Student: The target is a nucleotidyl transferase AbiEii/AbiGii toxin family protein from Rothia.

Target sequence: MASSDRIRDLRFQQEVTRLLLEQLQKPGFVLTGSGALREHGLIDRPTEDVDLFTEMSSAQDFGPATERAVAMLRDAGYDVDINRDFPAYKALGVSRGGQRLEVDFGIDYRGHQPVRMAIGRVLAVEDAVGSKVSALYSRGYPRDFLDVDAIRRSGRFTDEDLLEAGRAQDPSLDRRAFGELLMDVRKIRYGEVAPYGVTEDEFEEIRERMIAWGKVLSG

Starting nanobody, numbered sequentially along the chain: QVQLQESGGGLVQTGGSLRLSCKASGRSFEMLIIAWSRQAPGKQREFVASIIVAIDFTYYSGSVKGRFTVSRDNAKETVYLQMNDLKPEDSAVYYCAAYLLGRYSGPGEEDIYWGRGTQVTVSS

Predicted structure:
Amino acid sequence: MASSDRIRDLRFQQEVTRLLLEQLQKPGFVLTGSGALREHGLIDRPTEDVDLFTEMSSAQDFGPATERAVAMLRDAGYDVDINRDFPAYKALGVSRGGQRLEVDFGIDYRGHQPVRMAIGRVLAVEDAVGSKVSALYSRGYPRDFLDVDAIRRSGRFTDEDLLEAGRAQDPSLDRRAFGELLMDVRKIRYGEVAPYGVTEDEFEEIRERMIAWGKVLSG
Amino acid sequence: QVQLQESGGGLVQTGGSLRLSCKASGRSFEMLIIAWSRQAPGKQREFVASIIVAIDFTYYSGSVKGRFTVSRDNAKETVYLQMNDLKPEDSAVYYCAAYLLGRYSGPGEEDIYWGRGTQVTVSS
Repeated sequence: MASSDRIRDLRFQQEVTRLLLEQLQKPGFVLTGSGALREHGLIDRPTEDVDLFTEMSSAQDFGPATERAVAMLRDAGYDVDINRDFPAYKALGVSRGGQRLEVDFGIDYRGHQPVRMAIGRVLAVEDAVGSKVSALYSRGYPRDFLDVDAIRRSGRFTDEDLLEAGRAQDPSLDRRAFGELLMDVRKIRYGEVAPYGVTEDEFEEIRERMIAWGKVLSG
Repeated sequence: QVQLQESGGGLVQTGGSLRLSCKASGRSFEMLIIAWSRQAPGKQREFVASIIVAIDFTYYSGSVKGRFTVSRDNAKETVYLQMNDLKPEDSAVYYCAAYLLGRYSGPGEEDIYWGRGTQVTVSS
């Protein structure tokens, strides 16, 4: 991908995100997921999706607020496809001028007050980290291993901090079960993570760190 | 993984009542959004009702609001659909589905777990 294309894609993503966060401020939506981790400086890999979630106490506002957001985007000249529409989750395909973006709306646990950043309100770092640890535990995607490794290497969280943050999001998170799951990193092929910009040597180091952590948790 | 098992379907006369159960196993019950949908022969599956388990927050389609009630029993890890004042048009296979709070970071259909369904037949 040429450097100017990546910059254009990032600007489109930020433009749409900023508009949506402003529109959705009152119903309590904030930037979550990998976007939040990136705003906190914990990951720097490219992302193609924007996650905008509100808290459980705003569940009644979710439907009307996301419907107004779709209408606002269409009025502003974006093409909007509603790809998924469930009682606490909506996924949009947003496009204009050859640029496209997936936007996910949802509801999740929120244990800390969001923080205001240049893009808008962003999930508190503790909640963003806990959500990622919980995602690694529940689904084990290759990118989740990369993200949790990056968070660990940041030095901003101890391993026990990560387990506690994940358990706040998913009370079923069991230390031994999580350790056994971390061993699944052995099943991930380099080709599955190469698009995220890691080298083969870097991924081998990540694999070794995850296996070592898995042994401590399951031993 | 979440496994779902529906029960409680059957034959009932118009104006009657049934209670469906959806037992969830495998992952923390409090993490789930559980939804009921139904599918009549020759029709698309349609939403009926749902619950955000952690906060006991329910949603209903317009066609069932006021007649159907969703509830939970956390100890049994079960969600119920109480169906009152049943009509012939309520006849369908009823499915429960589940997805985890905060788990949708992309378009993964594999993140939705479905039960096998239970038949409800409302006779005139």

Tutor: Every structure and outcome here comes from prediction rather than measurement.

Student: The first mutant is Arg103→Ser, in the binder's CDR3. The arginine forms a salt bridge with target Asp170, hydrogen-bonds to Ser134 and rests against Ser138. What happens?

Tutor: Computed binding goes up, and this becomes the running best. Ser103 contacts target Ala135 and makes a backbone hydrogen bond to Asp108. Binder Gly102 gains backbone bonds to target Asp108 and Ser134, and binder Leu101 also meets Asp108. The smaller side chain probably lets the loop settle closer.

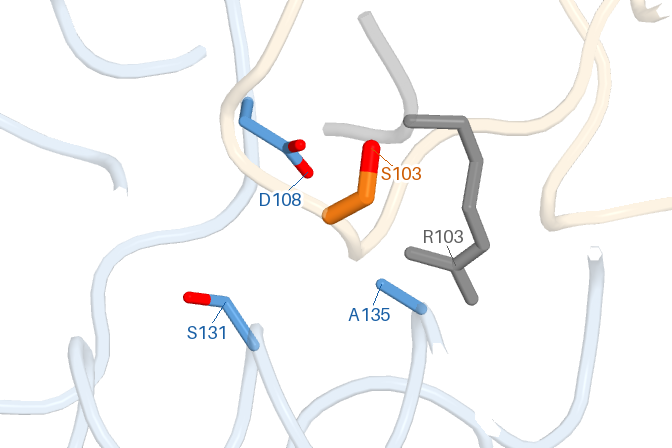
Arg103→Ser near target Asp108, Ser131 and Ala135, with the old binder overlaid on the new pose, the old side chain gray, the new one orange and target residues blue. In every panel, a dashed line is a polar contact in that particular model; only those that persist from model to model count as bonds in the text.

Student: With Ser103 kept, what about Met31→Asn in CDR1 plus Gly102→Tyr in CDR3? Met31 lies against target Asp170, and Gly102 has those backbone bonds.

Tutor: This mutant is expected to be a much weaker binder. Asn31 hydrogen-bonds to target Asp170, and Tyr102 contacts target Met56, Asp108 and Tyr109. However, the backbone bonds at binder positions 102 and 103 disappear. The ring may push the loop out of place, though the two substitutions cannot be judged separately.

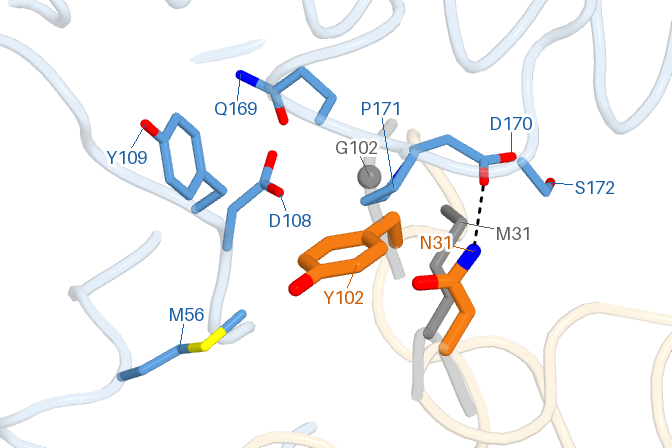
Gly102→Tyr and Met31→Asn, with target Met56, Asp108, Tyr109 and Asp170.

Student: Binder Leu101, in CDR3, sits against target Met56 and Asp108. How does Leu101→Lys fare?

Tutor: Computed binding goes down sharply. The lysine only grazes Asp108, while binder Gly102 loses its bond to target Ser134 and binder Ser103 lets go of target Asp108 and Ala135. This spot seems to need hydrophobic contact, and a nearby acid does not guarantee a salt bridge.

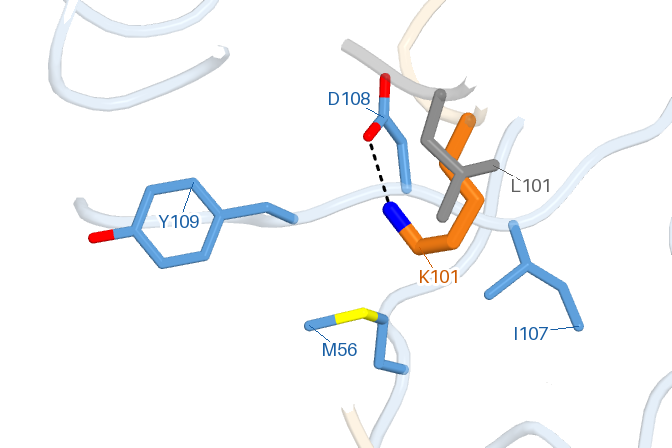
Leu101→Lys, with target Met56, Ile107, Asp108 and Tyr109.

Student: In CDR2, Phe57 leans on target Ala59 and Gln60. What does Phe57→Gln do?

Tutor: A far weaker binder is expected. Glutamine hardly reaches either residue. A flexible polar side chain is likely a poor replacement for the broad nonpolar ring covering this part of a target helix.

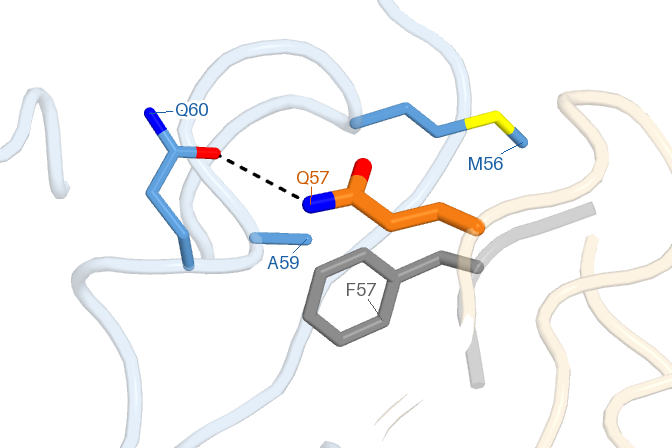
Phe57→Gln, with target Met56, Ala59 and Gln60.

Student: Next is Ser28→Thr in CDR1 with Tyr104→Leu in CDR3. Ser28 brushes target Asp170 and Ser172. Tyr104 nestles among target Thr32, Phe53, Asp108, Tyr109, Leu123 and Ser131, with hydrogen bonds to Thr32, Asp108 and Tyr109. What is the result?

Tutor: Computed binding goes down. Thr28 hydrogen-bonds to target Ser172, while Leu104 lies against target Ser131, Lys132 and Ala135 without the tyrosine's bonds. Binder Gly102 trades its bonds for one to the backbone of target Ile107. Losing the tyrosine's network is a plausible cause, but this pair does not isolate it.

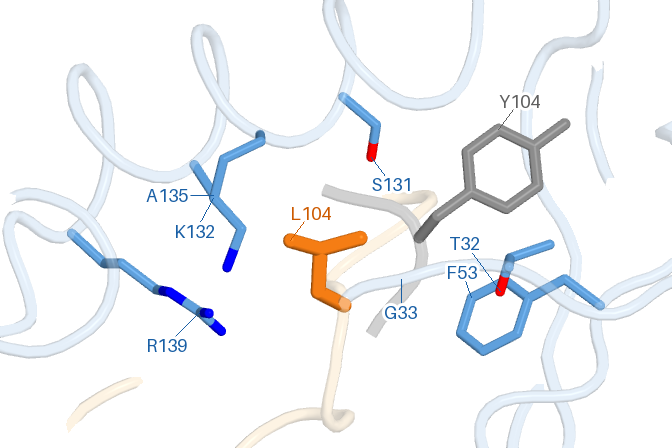
Tyr104→Leu, with target Thr32, Phe53, Ser131, Lys132 and Ala135.

Student: Pro107 in CDR3 contacts target Tyr89, and its backbone hydrogen-bonds to target Arg84. What about Pro107→Gln?

Tutor: That is expected to be a weaker binder. Gln107 bonds to target Asp51 instead, and binder Gly102 loses its bonds to target Asp108 and Ser134. New bonds elsewhere, such as binder Ser103 to target Thr32, do not appear to compensate. Proline's rigidity may help shape the loop.

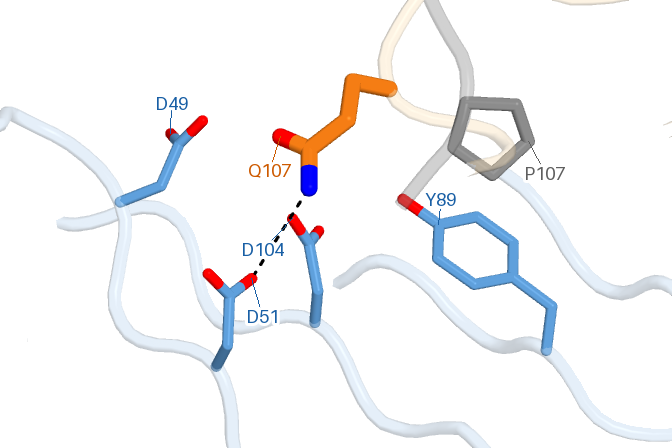
Pro107→Gln, with the old binder overlaid on the new pose beside target Asp49, Asp51, Tyr89 and Asp104.

Student: Back at binder Phe57, against target Ala59 and Gln60, how does Phe57→Leu compare with the running best?

Tutor: Computed binding goes down, though less than with glutamine. Leucine keeps both contacts, and binder Arg27 gains a bond to the backbone of target Tyr137. The two substitutions suggest that nonpolar character helps here and a large flat ring helps more.

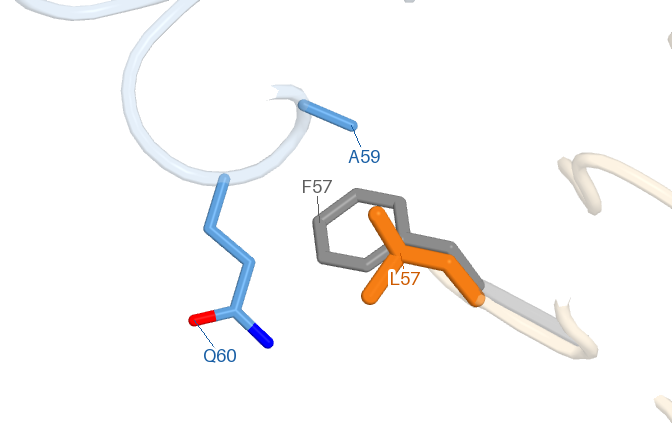
Phe57→Leu, with target Ala59 and Gln60.

Student: Gly108 in CDR3 makes only faint contact with target Arg84 and Tyr141. What comes of Gly108→Ala?

Tutor: Computed binding is essentially unchanged, so the running best keeps glycine. Alanine touches the same residues just as lightly, and binder Met31 picks up target Pro171. There seems to be room for a methyl group but little for it to do.

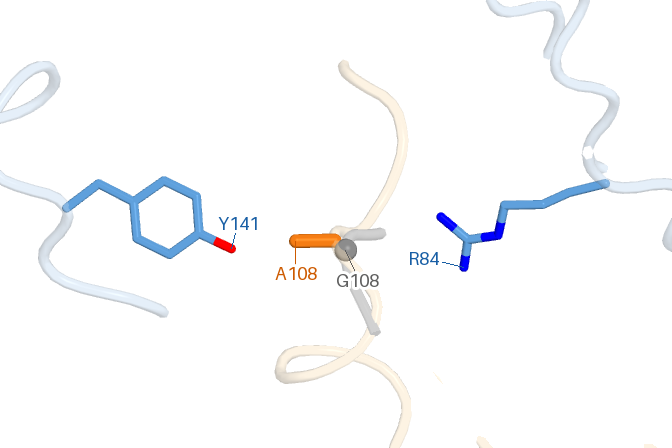
Gly108→Ala, with target Arg84 and Tyr141.

Student: And Gly102→Asp, where the binder's backbone bonds to target Asp108 and Ser134?

Tutor: Computed binding goes down a long way. Asp102 loses those bonds and merely skims target Phe53, Ile107 and Asp108, while binder Tyr104 parts from target Thr32. Repulsion from Asp108 may contribute. Since the tyrosine mutant loses the same bonds, a broader inference is that this close approach leaves little room for a side chain.

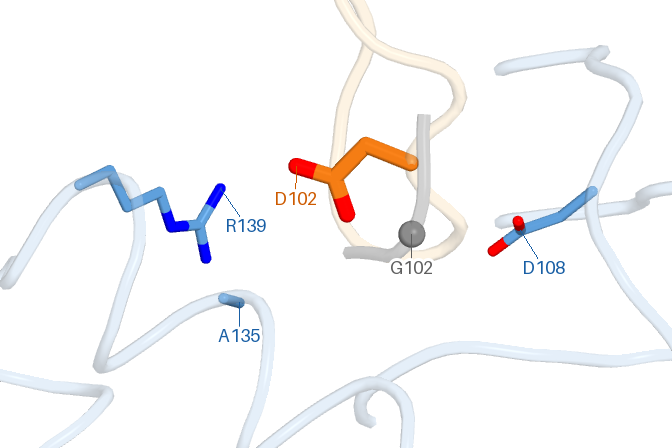
Gly102→Asp, with the old binder overlaid on the new pose beside target Asp108, Ala135 and Arg139.

Student: What about Tyr104→Ile alone? The binder's tyrosine has that network involving target Thr32, Phe53, Asp108 and Tyr109.

Tutor: The mutant is expected to be a much weaker binder. Ile104 contacts target Gly33, Ser131, Lys132 and Ala135, but the hydrogen bonds of binder positions 102 and 104 are gone, even as binder Ser28 gains bonds to target Asp170 and Ser172. Like leucine, isoleucine has no polar group, which probably suits these partly polar surroundings badly.

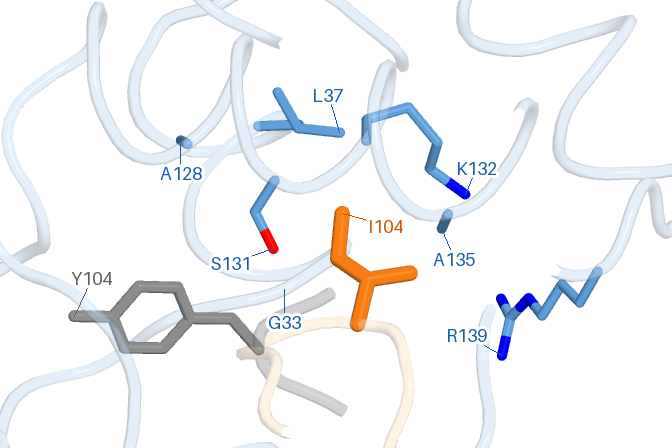
Tyr104→Ile, with target Gly33, Ser131, Lys132 and Ala135.

Student: Now take Ser28→Gly with Ile112→Tyr. Binder Ser28 is in light contact with target Asp170 and Ser172, as is Ile112, in CDR3, with target Arg84 and Phe86.

Tutor: Computed binding goes down steeply. Gly28 has no lasting contact, Tyr112 rests on target Arg84, and binder Asp111 loses target Tyr141. These modest changes do not explain so large a drop, and neither substitution can be singled out.

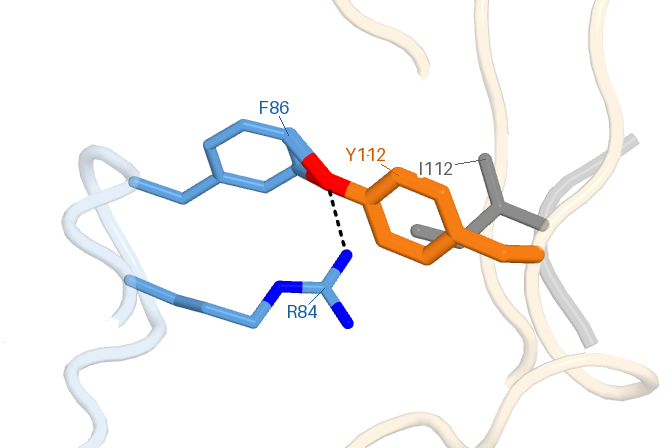
Ile112→Tyr, with target Arg84 and Phe86.

Student: What about Tyr99→Arg with Glu109→Asp, both in CDR3? Tyr99 only brushes target Ala88 and Tyr89, and Glu109 just reaches target Arg84.

Tutor: This is expected to be a stronger binder, and both substitutions join Ser103 in the running best. The pose shifts. Arg99 lies against target Phe86 and Tyr89. Asp109 forms a salt bridge with target Arg143, contacts Tyr141 and bonds through its backbone to Arg84.

Binder Gly102 gives up its bonds to target Asp108 and Ser134, but binder Gln1, Arg27 and Ser28 gain bonds to target Arg139, Tyr137 and Asp170, respectively. Arginine often sits well against aromatic rings, and aspartate complements a basic patch, so either or both could be responsible.

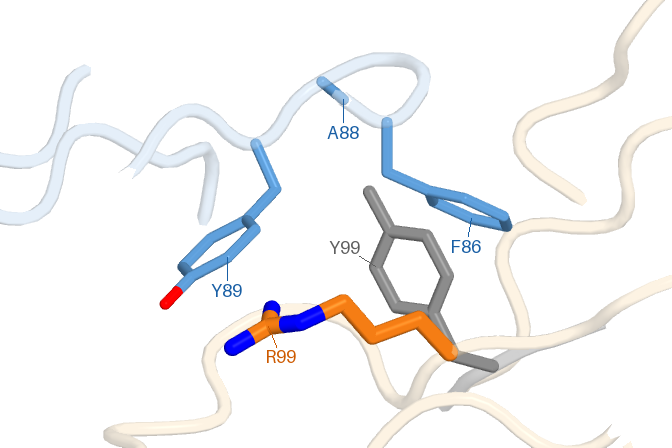
Tyr99→Arg, with target Phe86, Ala88 and Tyr89.

Student: From that running best comes Ala54→Gly in CDR2 with Pro107→Gly in CDR3. Ala54 contacts target Met56, and Pro107 now only grazes target Asp49. How does it fare?

Tutor: Computed binding goes down. Gly107 makes backbone bonds to target Arg84 and Tyr89, and binder Ser103 gains contacts, but Gly54 no longer holds target Met56. Binder Gln1 loses its bond to target Arg139, and binder Ile52 leaves target Ala88. Lost nonpolar contact or a floppier loop could be the cause, but the pair cannot tell us which.

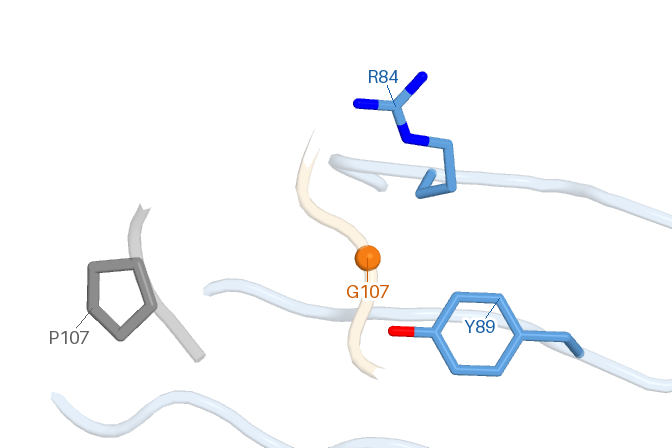
Pro107→Gly, with the old binder overlaid on the new pose beside target Arg84 and Tyr89.

Student: In the running best, binder Tyr104 sits against target Thr32, Gly33, Asp51 and Phe53. Its side chain bonds to Thr32, Gly33 and Ser131, and its backbone to Arg139 and Arg143. What does Tyr104→Asp do?

Tutor: Computed binding stays about level, so tyrosine remains. Asp104 keeps the backbone bonds and forms salt bridges with target Lys132, Arg139 and Arg143, though it also lies near the like charges of target Asp51 and Asp144. The attraction may offset both that repulsion and the lost ring. Leucine and isoleucine offer no such charge, although those mutants start from the earlier pose.

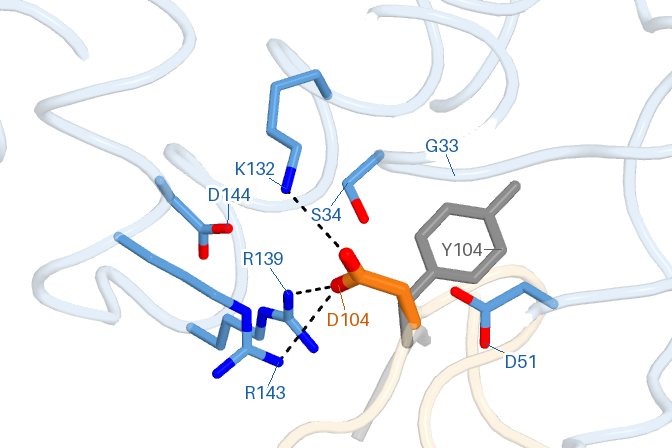
Tyr104→Asp, with target Asp51, Lys132, Arg139, Arg143 and Asp144.

Student: Which design is best overall?

Tutor: The one carrying Arg103→Ser, Tyr99→Arg and Glu109→Asp. It is expected to be a much stronger binder than the starting nanobody, and its interface is predicted with confidence.

Final sequence: QVQLQESGGGLVQTGGSLRLSCKASGRSFEMLIIAWSRQAPGKQREFVASIIVAIDFTYYSGSVKGRFTVSRDNAKETVYLQMNDLKPEDSAVYYCAARLLGSYSGPGDEDIYWGRGTQVTVSS

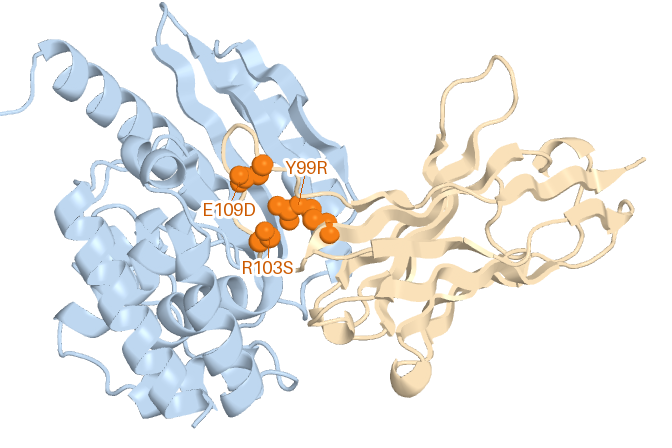
The whole final complex, with the target pale blue, the binder pale orange and the side chains of Arg99, Ser103 and Asp109 as orange spheres.

Student: So what does this target want from a binder?

Tutor: The predictions favor nonpolar cover for target Met56, from binder Ala54, Ile55 and Leu101, and an aromatic ring at binder position 57 over target Ala59 and Gln60. Target Phe86 and Pro87 meet another nonpolar group, including binder Ile33, Ala35, Phe47 and Ile112, though most of these are untested.

In CDR3, they favor glycine at 102, a small serine at 103 and proline at 107. Position 104 does best with a side chain capable of polar interactions, either tyrosine or, in the final pose, aspartate. Arg99 and Asp109 are favored as a pair, the first against target Phe86 and Tyr89 and the second by target Arg143.

They disfavor lysine at binder position 101, charge and probably bulk at 102, purely aliphatic side chains at 104, and smaller or polar ones at 57. A new hydrogen bond is not enough to raise computed binding, so weigh each one against what the neighboring residues lose.